The target was a bacterial helix-turn-helix domain-containing protein.

Target sequence: MRADLMIALEKQMKAQGLTQTAAAKVLGVSQSRVSDIVRGKAENFSLDMLVTFAARMGKPARIVLSP

Starting nanobody (VHH) sequence: QVQLQESGGGLVAAGGSLRLSCAASGNISGIYLVGWYRQAPGKERELVASILSSGRIEYADSVKGRFTISRDNAKNTVYLAMASLKPEDTAVYYCAAFRIDYSSGGRRTLTLENYWGQGTQVTVSS

All structures and binding effects here were computed rather than measured, and may be mistaken.

## Round 1: Y32→F and T111→R

In the binder's CDR1, Y32 lay against target L47, D48 and V51 and hydrogen-bonded to D48. In CDR3, T111 touched target V64. For Y32→F with T111→R, predicted binding was lower.

The variant could not be placed reliably. Phenylalanine lacks tyrosine's hydroxyl and arginine adds bulk and charge, so either substitution may have been responsible. The starting design remained the parent sequence, the best so far and the basis for the next round.

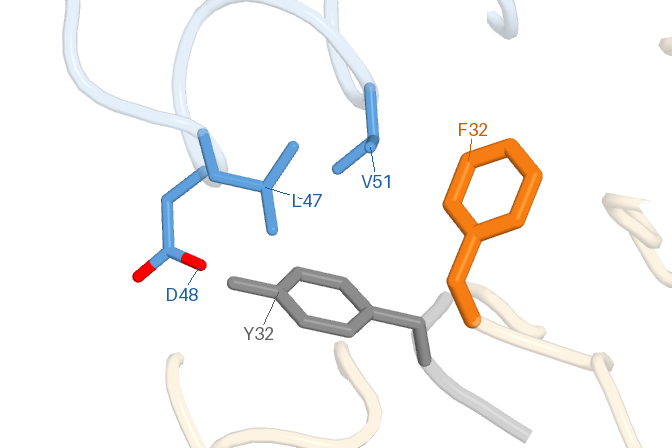
Y32→F near target L47, D48 and V51, with the old side chain gray, the new one orange and target residues blue. Only one of the repeated predictions is pictured each time, with dashes for its possible hydrogen bonds; the description keeps to bonds found in a majority of the models.

## Round 2: E58→L

E58, in CDR2, formed a salt bridge with target R56. With E58→L in place, the binder was predicted to underperform the parent sequence.

No dependable pose emerged, but leucine cannot pair with a positive charge, so loss of the salt bridge was the likely cost. E58 stayed.

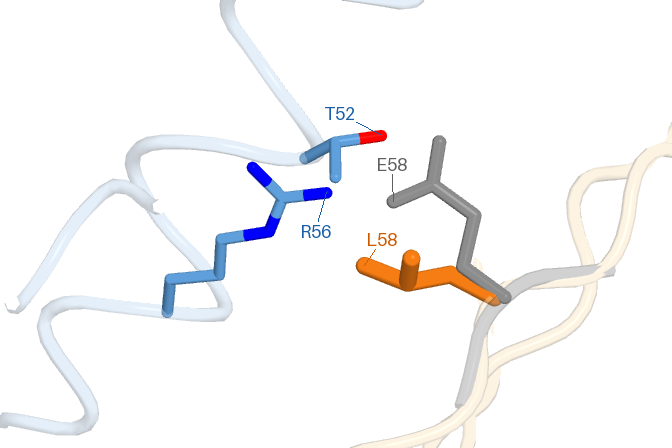
E58→L laid onto the parent's pose, beside target T52 and R56.

## Round 3: I100→A

I100, in CDR3, rested on target L47. Relative to the parent sequence, I100→A lowered the predicted affinity.

The new contacts were uncertain. Alanine was probably too short to cover this hydrophobic part of the target helix, and I100 was retained.

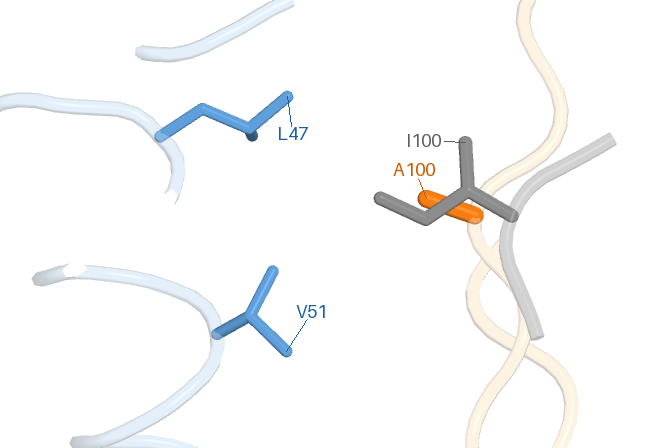
I100→A laid onto the parent's pose, with target L47 and V51.

## Round 4: R107→I

R107, in CDR3, only grazed P67, the target's last residue. For R107→I, computed binding held about steady.

Isoleucine made fuller contact with P67, but a nonpolar contact at the very end of the chain apparently added little. The substitution was not carried forward.

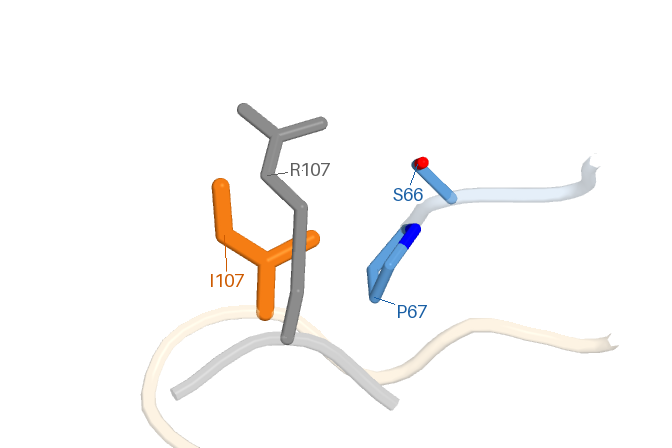
R107→I near target S66 and P67, with the old binder laid onto the new pose.

## Round 5: R56→S and L112→N

The binder's own R56, in CDR2, had no persistent partner. L112, in CDR3, touched target V51 and I63 and paired backbones with I63. With R56→S and L112→N in place, the modelled binder outperformed the parent sequence and replaced it.

S56 also lacked a steady partner, but the pose shifted. N112 hydrogen-bonded to the backbone of target A61, binder R108 took over from L110 in pairing with target L65, and binder F98 gained target V51 and A61. Binder T111 left target V64, and binder N114 lost its bond to target K59. CDR3 seemed to have found a better register along the target's strand, though neither substitution was tested alone.

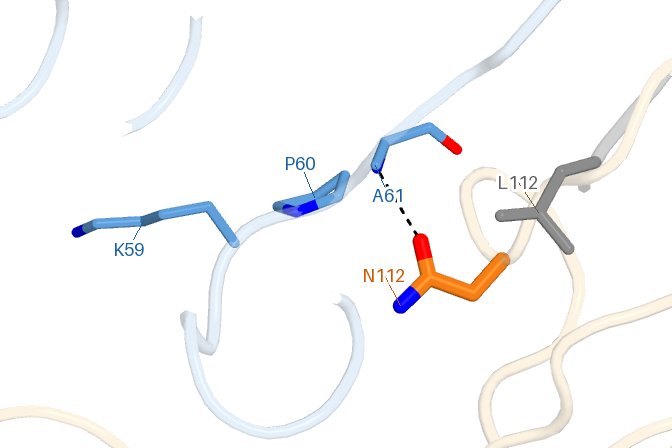
L112→N near target K59, P60 and A61, with the old binder laid onto the new pose.

## Round 6: R108→V and N112→I

In CDR3, R108 leaned on target L65 and paired with its backbone, while N112 bonded to the backbone of target A61. Together, R108→V and N112→I sharply lowered the expected affinity and were dropped.

There was no trustworthy pose to inspect. Placing β-branched side chains at both sites may have disturbed the strand pairing, but their effects could not be separated.

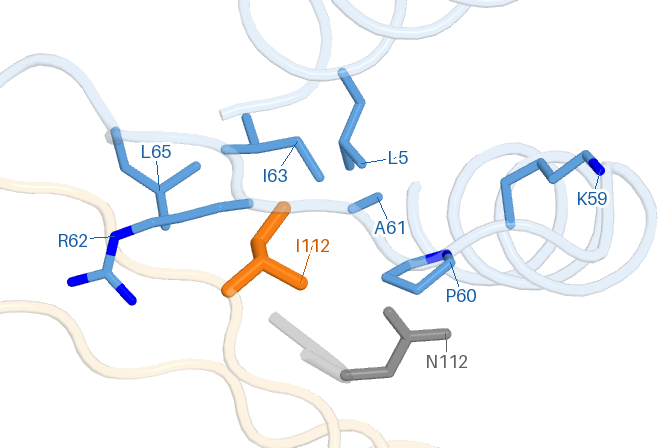
N112→I laid onto the parent's pose, near target L5, A61 and I63.

## Round 7: L33→Y and R108→V

L33, in CDR1, touched target V51 and A55, and R108 lay along target L65. For L33→Y with R108→V, predicted binding was far lower, and the parent sequence stood.

The complex was again poorly defined. R108→V was common to this large loss and the previous one, which suggested, without proving, that the arginine mattered.

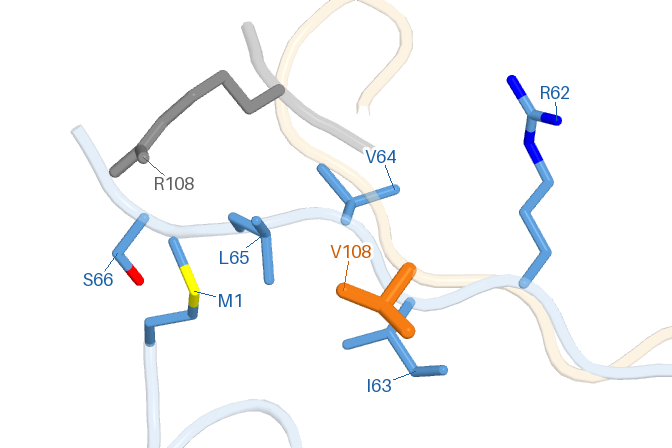
R108→V laid onto the parent's pose, near target M1, V64 and L65.

## Round 8: L33→Y, G106→S and T109→I

L33 sat on target V51 and A55. In CDR3, G106 made no lasting contact and T109 touched target R62. With L33→Y, G106→S and T109→I in place, the binder was predicted to fall far short of the parent sequence.

No reliable contacts were available to explain this. Replacing glycine restricts the shapes a loop can adopt, which was one possible cause. None of the substitutions was kept.

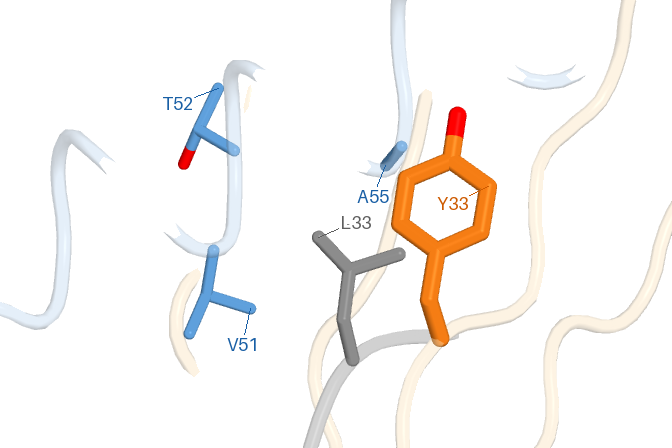
L33→Y beside target V51, T52 and A55.

## Round 9: Y32→R, L33→Y and N112→I

Y32 touched target L47, D48 and V51, L33 touched target V51 and A55, and N112 bonded to the backbone of target A61. Relative to the parent sequence, Y32→R, L33→Y and N112→I raised the computed affinity, and all were carried forward.

R32 met target M1 and V51, and Y33 covered target A55. I112 kept the backbone pairing while packing against target L5 and A61. Binder L52 and I100 gained target V51, and binder F98 gained target G58, whereas framework Y37 and L47 lost their hold around target A55. Added hydrophobic packing plausibly outweighed the losses, though no single substitution could be credited. L33→Y and N112→I had both appeared in losing combinations, so their company evidently mattered.

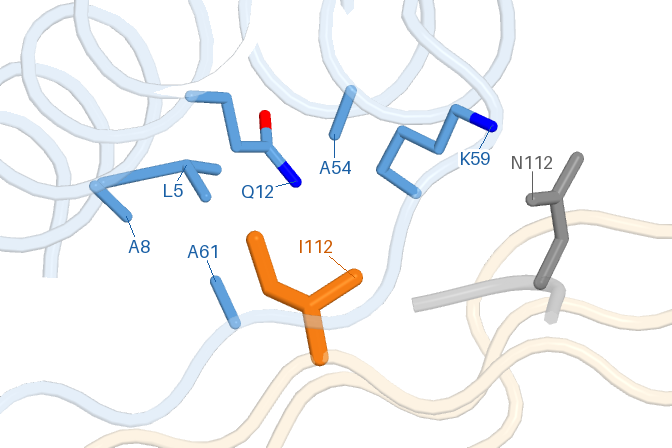
N112→I near target L5, A54 and A61, with the old binder laid onto the new pose.

## Round 10: I112→M

I112 sat against target L5 and A61 and paired backbones with A61. For I112→M, modelled binding was lower.

Methionine kept the pairing but reached toward target A8 and Q12 instead. Binder R108 gained a salt bridge to target D4, while binder F98, Y102 and T109 lost interactions with target G58, M1 and I63, respectively. The longer side chain probably unsettled its neighbours, and I112 stayed.

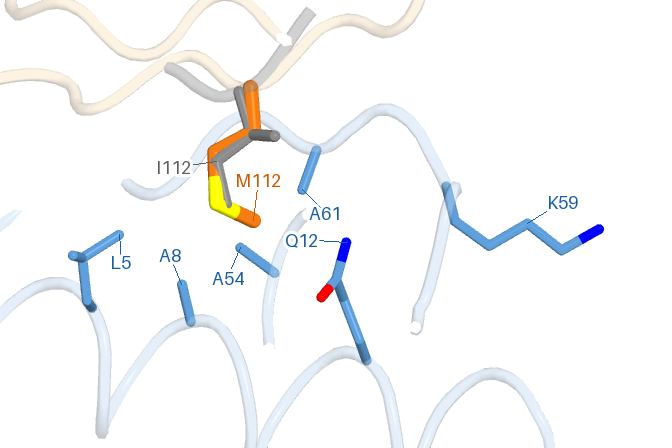
I112→M among target L5, A8, Q12 and A61.

## Round 11: T109→I

T109 lay across target R62, I63 and V64. With T109→I in place, the binder outperformed the parent sequence in the prediction and succeeded it.

I109 touched target R62 and V64, and binder T111 lost contact with R62. The gain thus came without new partners, perhaps because isoleucine better matched the valine and the aliphatic stem of the arginine.

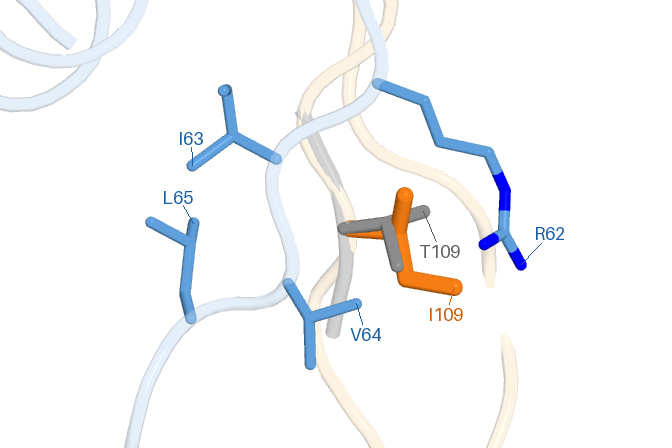
T109→I along target R62, I63, V64 and L65.

## Round 12: F98→V

F98, near the start of CDR3, pressed on target A54, A55 and G58. Relative to the parent sequence, F98→V raised the predicted affinity and was adopted.

V98 touched only target A55, but binder N114 now lay against target G58 and regained its hydrogen bond to the backbone of target K59. The smaller side chain may have let the base of CDR3 settle against this target loop.

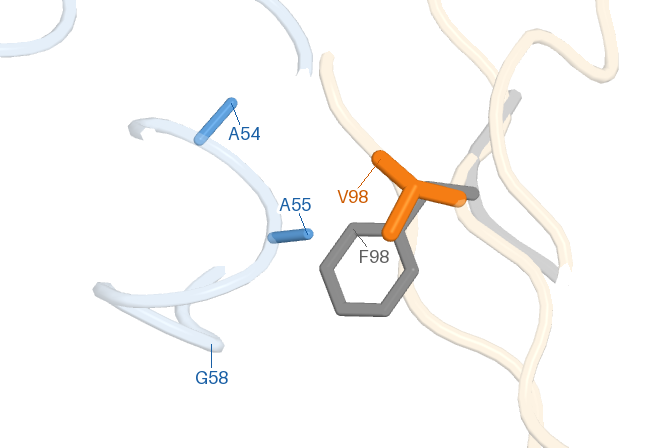
F98→V beside target A54, A55 and G58.

## Round 13: I112→T and N114→G

I112 nestled among target L5, A54 and A61, while N114 touched target G58 and bonded to the K59 backbone. For I112→T with N114→G, computed binding was much lower, and both were discarded.

T112 hydrogen-bonded to the backbone of target A61 but lost the hydrophobic packing, and G114 held no stable contact. Either loss could have explained the drop.

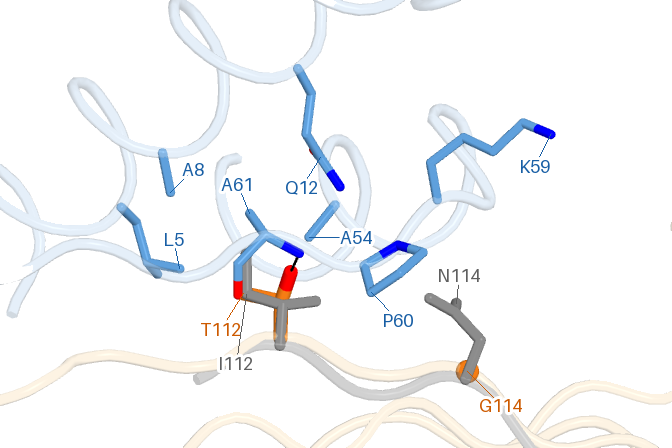
I112→T and N114→G with target L5, A54, K59 and A61.

## Round 14: V98→L, I109→T and I112→L

V98 touched target A55, I109 target R62 and V64, and I112 target L5, A54 and A61. With V98→L, I109→T and I112→L in place, the modelled binder greatly underperformed the parent sequence, which was retained.

L98 added target A54, T109 kept only target V64, and L112 turned toward target L5 and A8 while still pairing with A61. Binder R32 lost target V51. Reversing the gain at 109 probably contributed, and leucine's shape may have suited the other sites less well.

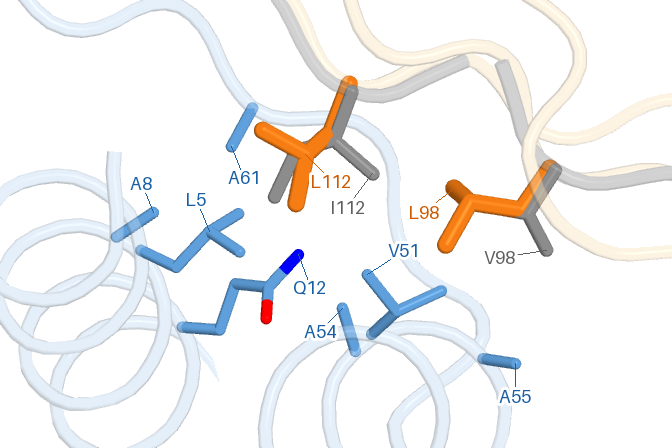
I112→L and V98→L with target L5, A8, A54, A55 and A61.

## Round 15: Y102→W

Y102, in CDR3, touched target M1, D4 and L65 and hydrogen-bonded to D4. Relative to the parent sequence, Y102→W neither clearly raised nor lowered the expected affinity.

W102 still bonded to target D4 and exchanged L65 for L5. Binder L110 picked up target L65, but binder R32, I109 and I112 lost target M1, V64 and L5, respectively. These changes seemed to cancel, and Y102 stayed.

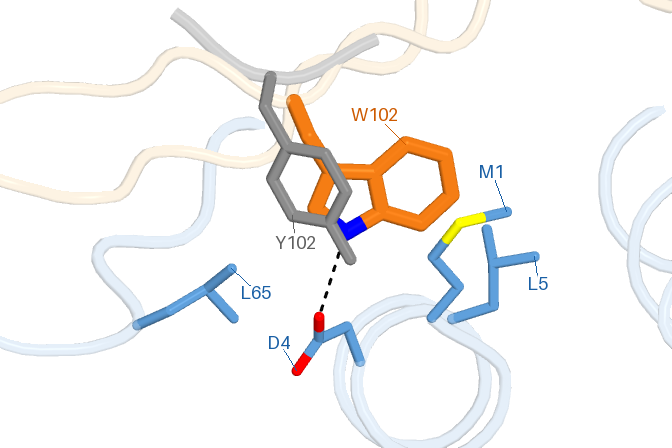
Y102→W among target M1, D4, L5 and L65.

## Round 16: Y33→L

Y33 rested on target A55. For Y33→L, a return to the starting residue, predicted binding was essentially steady.

L33 touched target V51 as well as A55. Either side chain apparently covered this patch adequately, so tyrosine was unlikely to have driven the gain in round 9. The parent sequence kept Y33.

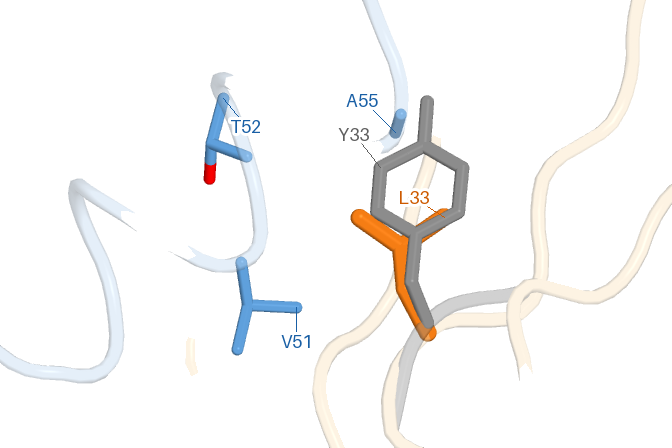
Y33→L beside target V51, T52 and A55.

## Round 17: L110→Y

L110, in CDR3, lay against target D4 and L5 and paired backbones with target I63. With L110→Y in place, the binder was predicted to trail the parent sequence by a wide margin.

Its position on the target was uncertain. The ring may have been too large for the space between the target's first helix and its strand, and L110 was kept.

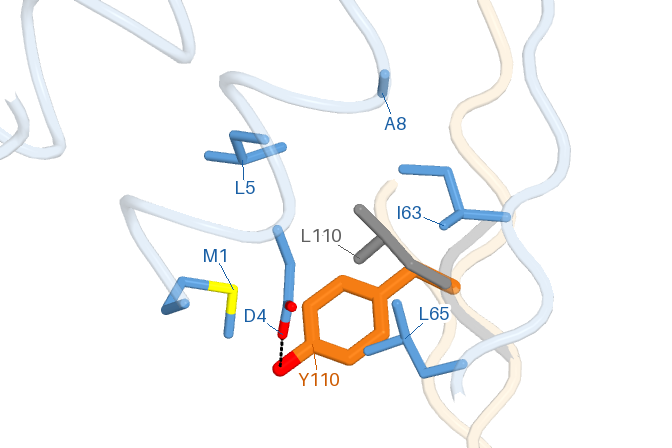
L110→Y near target D4, L5, I63 and L65.

## Round 18: S56→Q, R107→D and L110→I

S56 brushed target D48, R107 touched target V64, and L110 sat on target D4 and L5. Relative to the parent sequence, S56→Q, R107→D and L110→I greatly lowered the computed affinity and were set aside.

Q56 and D107 kept the same partners. I110 still paired with target I63 but packed against L5, A8 and L65, while binder I112 lost target L5. Branching at 110 may have disrupted the shared packing, although the charge reversal at 107 or the change at 56 could also have contributed.

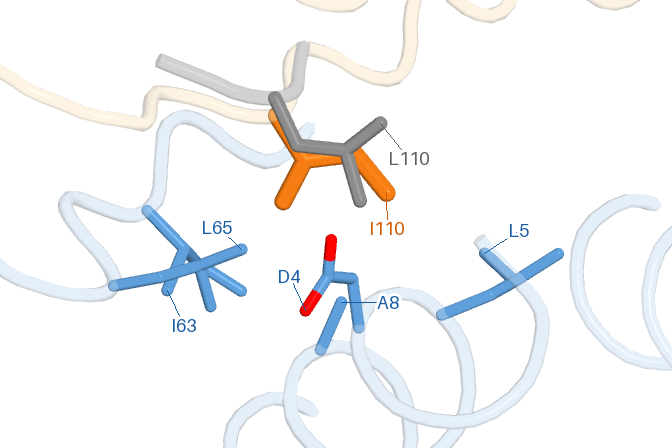
L110→I among target D4, L5, A8, I63 and L65.

## Round 19: N114→G

N114 touched target G58 and hydrogen-bonded to the backbone of target K59. For N114→G, predicted binding was far lower, so N114 stayed.

Glycine kept neither interaction and probably made the loop more flexible as well. This substitution alone could have accounted for the large loss in round 13, leaving the cost of I112→T unknown.

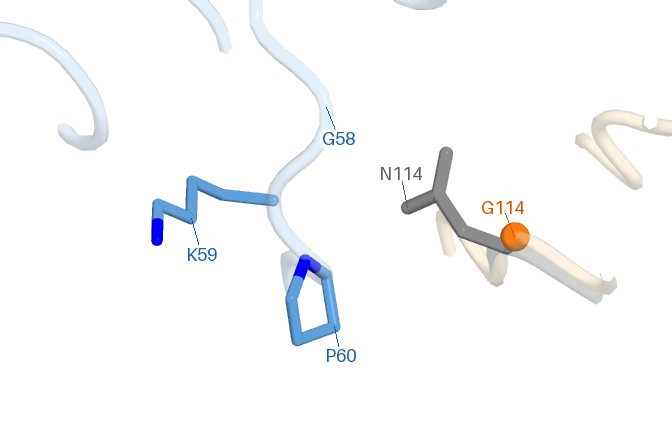
N114→G beside target G58, K59 and P60.

## The final design

The best design was the parent sequence established in round 12. It carried Y32→R, L33→Y, R56→S, F98→V, T109→I and L112→I, and its predicted binding was far better than the starting design's, with a confidently modelled interface.

Final sequence: QVQLQESGGGLVAAGGSLRLSCAASGNISGIRYVGWYRQAPGKERELVASILSSGSIEYADSVKGRFTISRDNAKNTVYLAMASLKPEDTAVYYCAAVRIDYSSGGRRILTIENYWGQGTQVTVSS

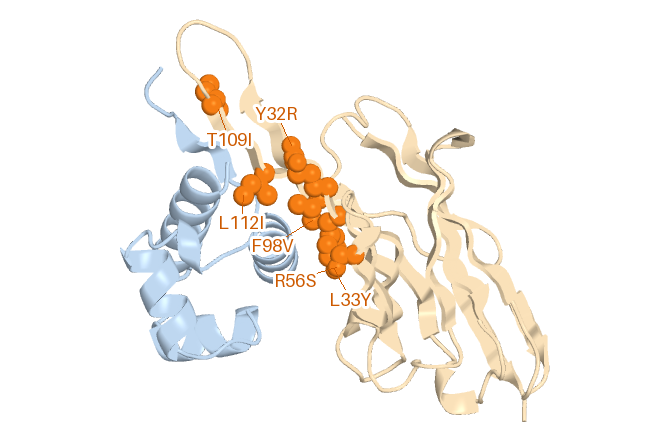
The final complex, with the target pale blue, the binder pale orange and side chains that differ from the start as orange spheres.

## What the target wanted from a binder

The predictions favored a CDR3 running along the target's strand, with binder R108, L110 and I112 pairing backbones with target L65, I63 and A61. Side-chain shape mattered along this stretch. Isoleucine was preferred to threonine at 109, over target R62 and V64, while leucine at 110 and isoleucine at 112 shared target L5. At the base of the loop, a compact valine at 98 suited target A55, and asparagine at 114 reached the backbone of target K59.

Around this core, the predictions favored a sizeable hydrophobic residue at 100 and an acid at 58 facing target R56. Target D4 was met by binder R108 and by an aromatic hydrogen-bond donor at 102, where tyrosine and tryptophan served about equally. Position 33 accepted leucine or tyrosine.

The predictions argued most strongly against tyrosine at 110 and glycine at 114, and also against methionine at 112, alanine at 100 and leucine at 58. Valine at 108 and isoleucine at 110 were suspect, but were seen only in combination with other substitutions.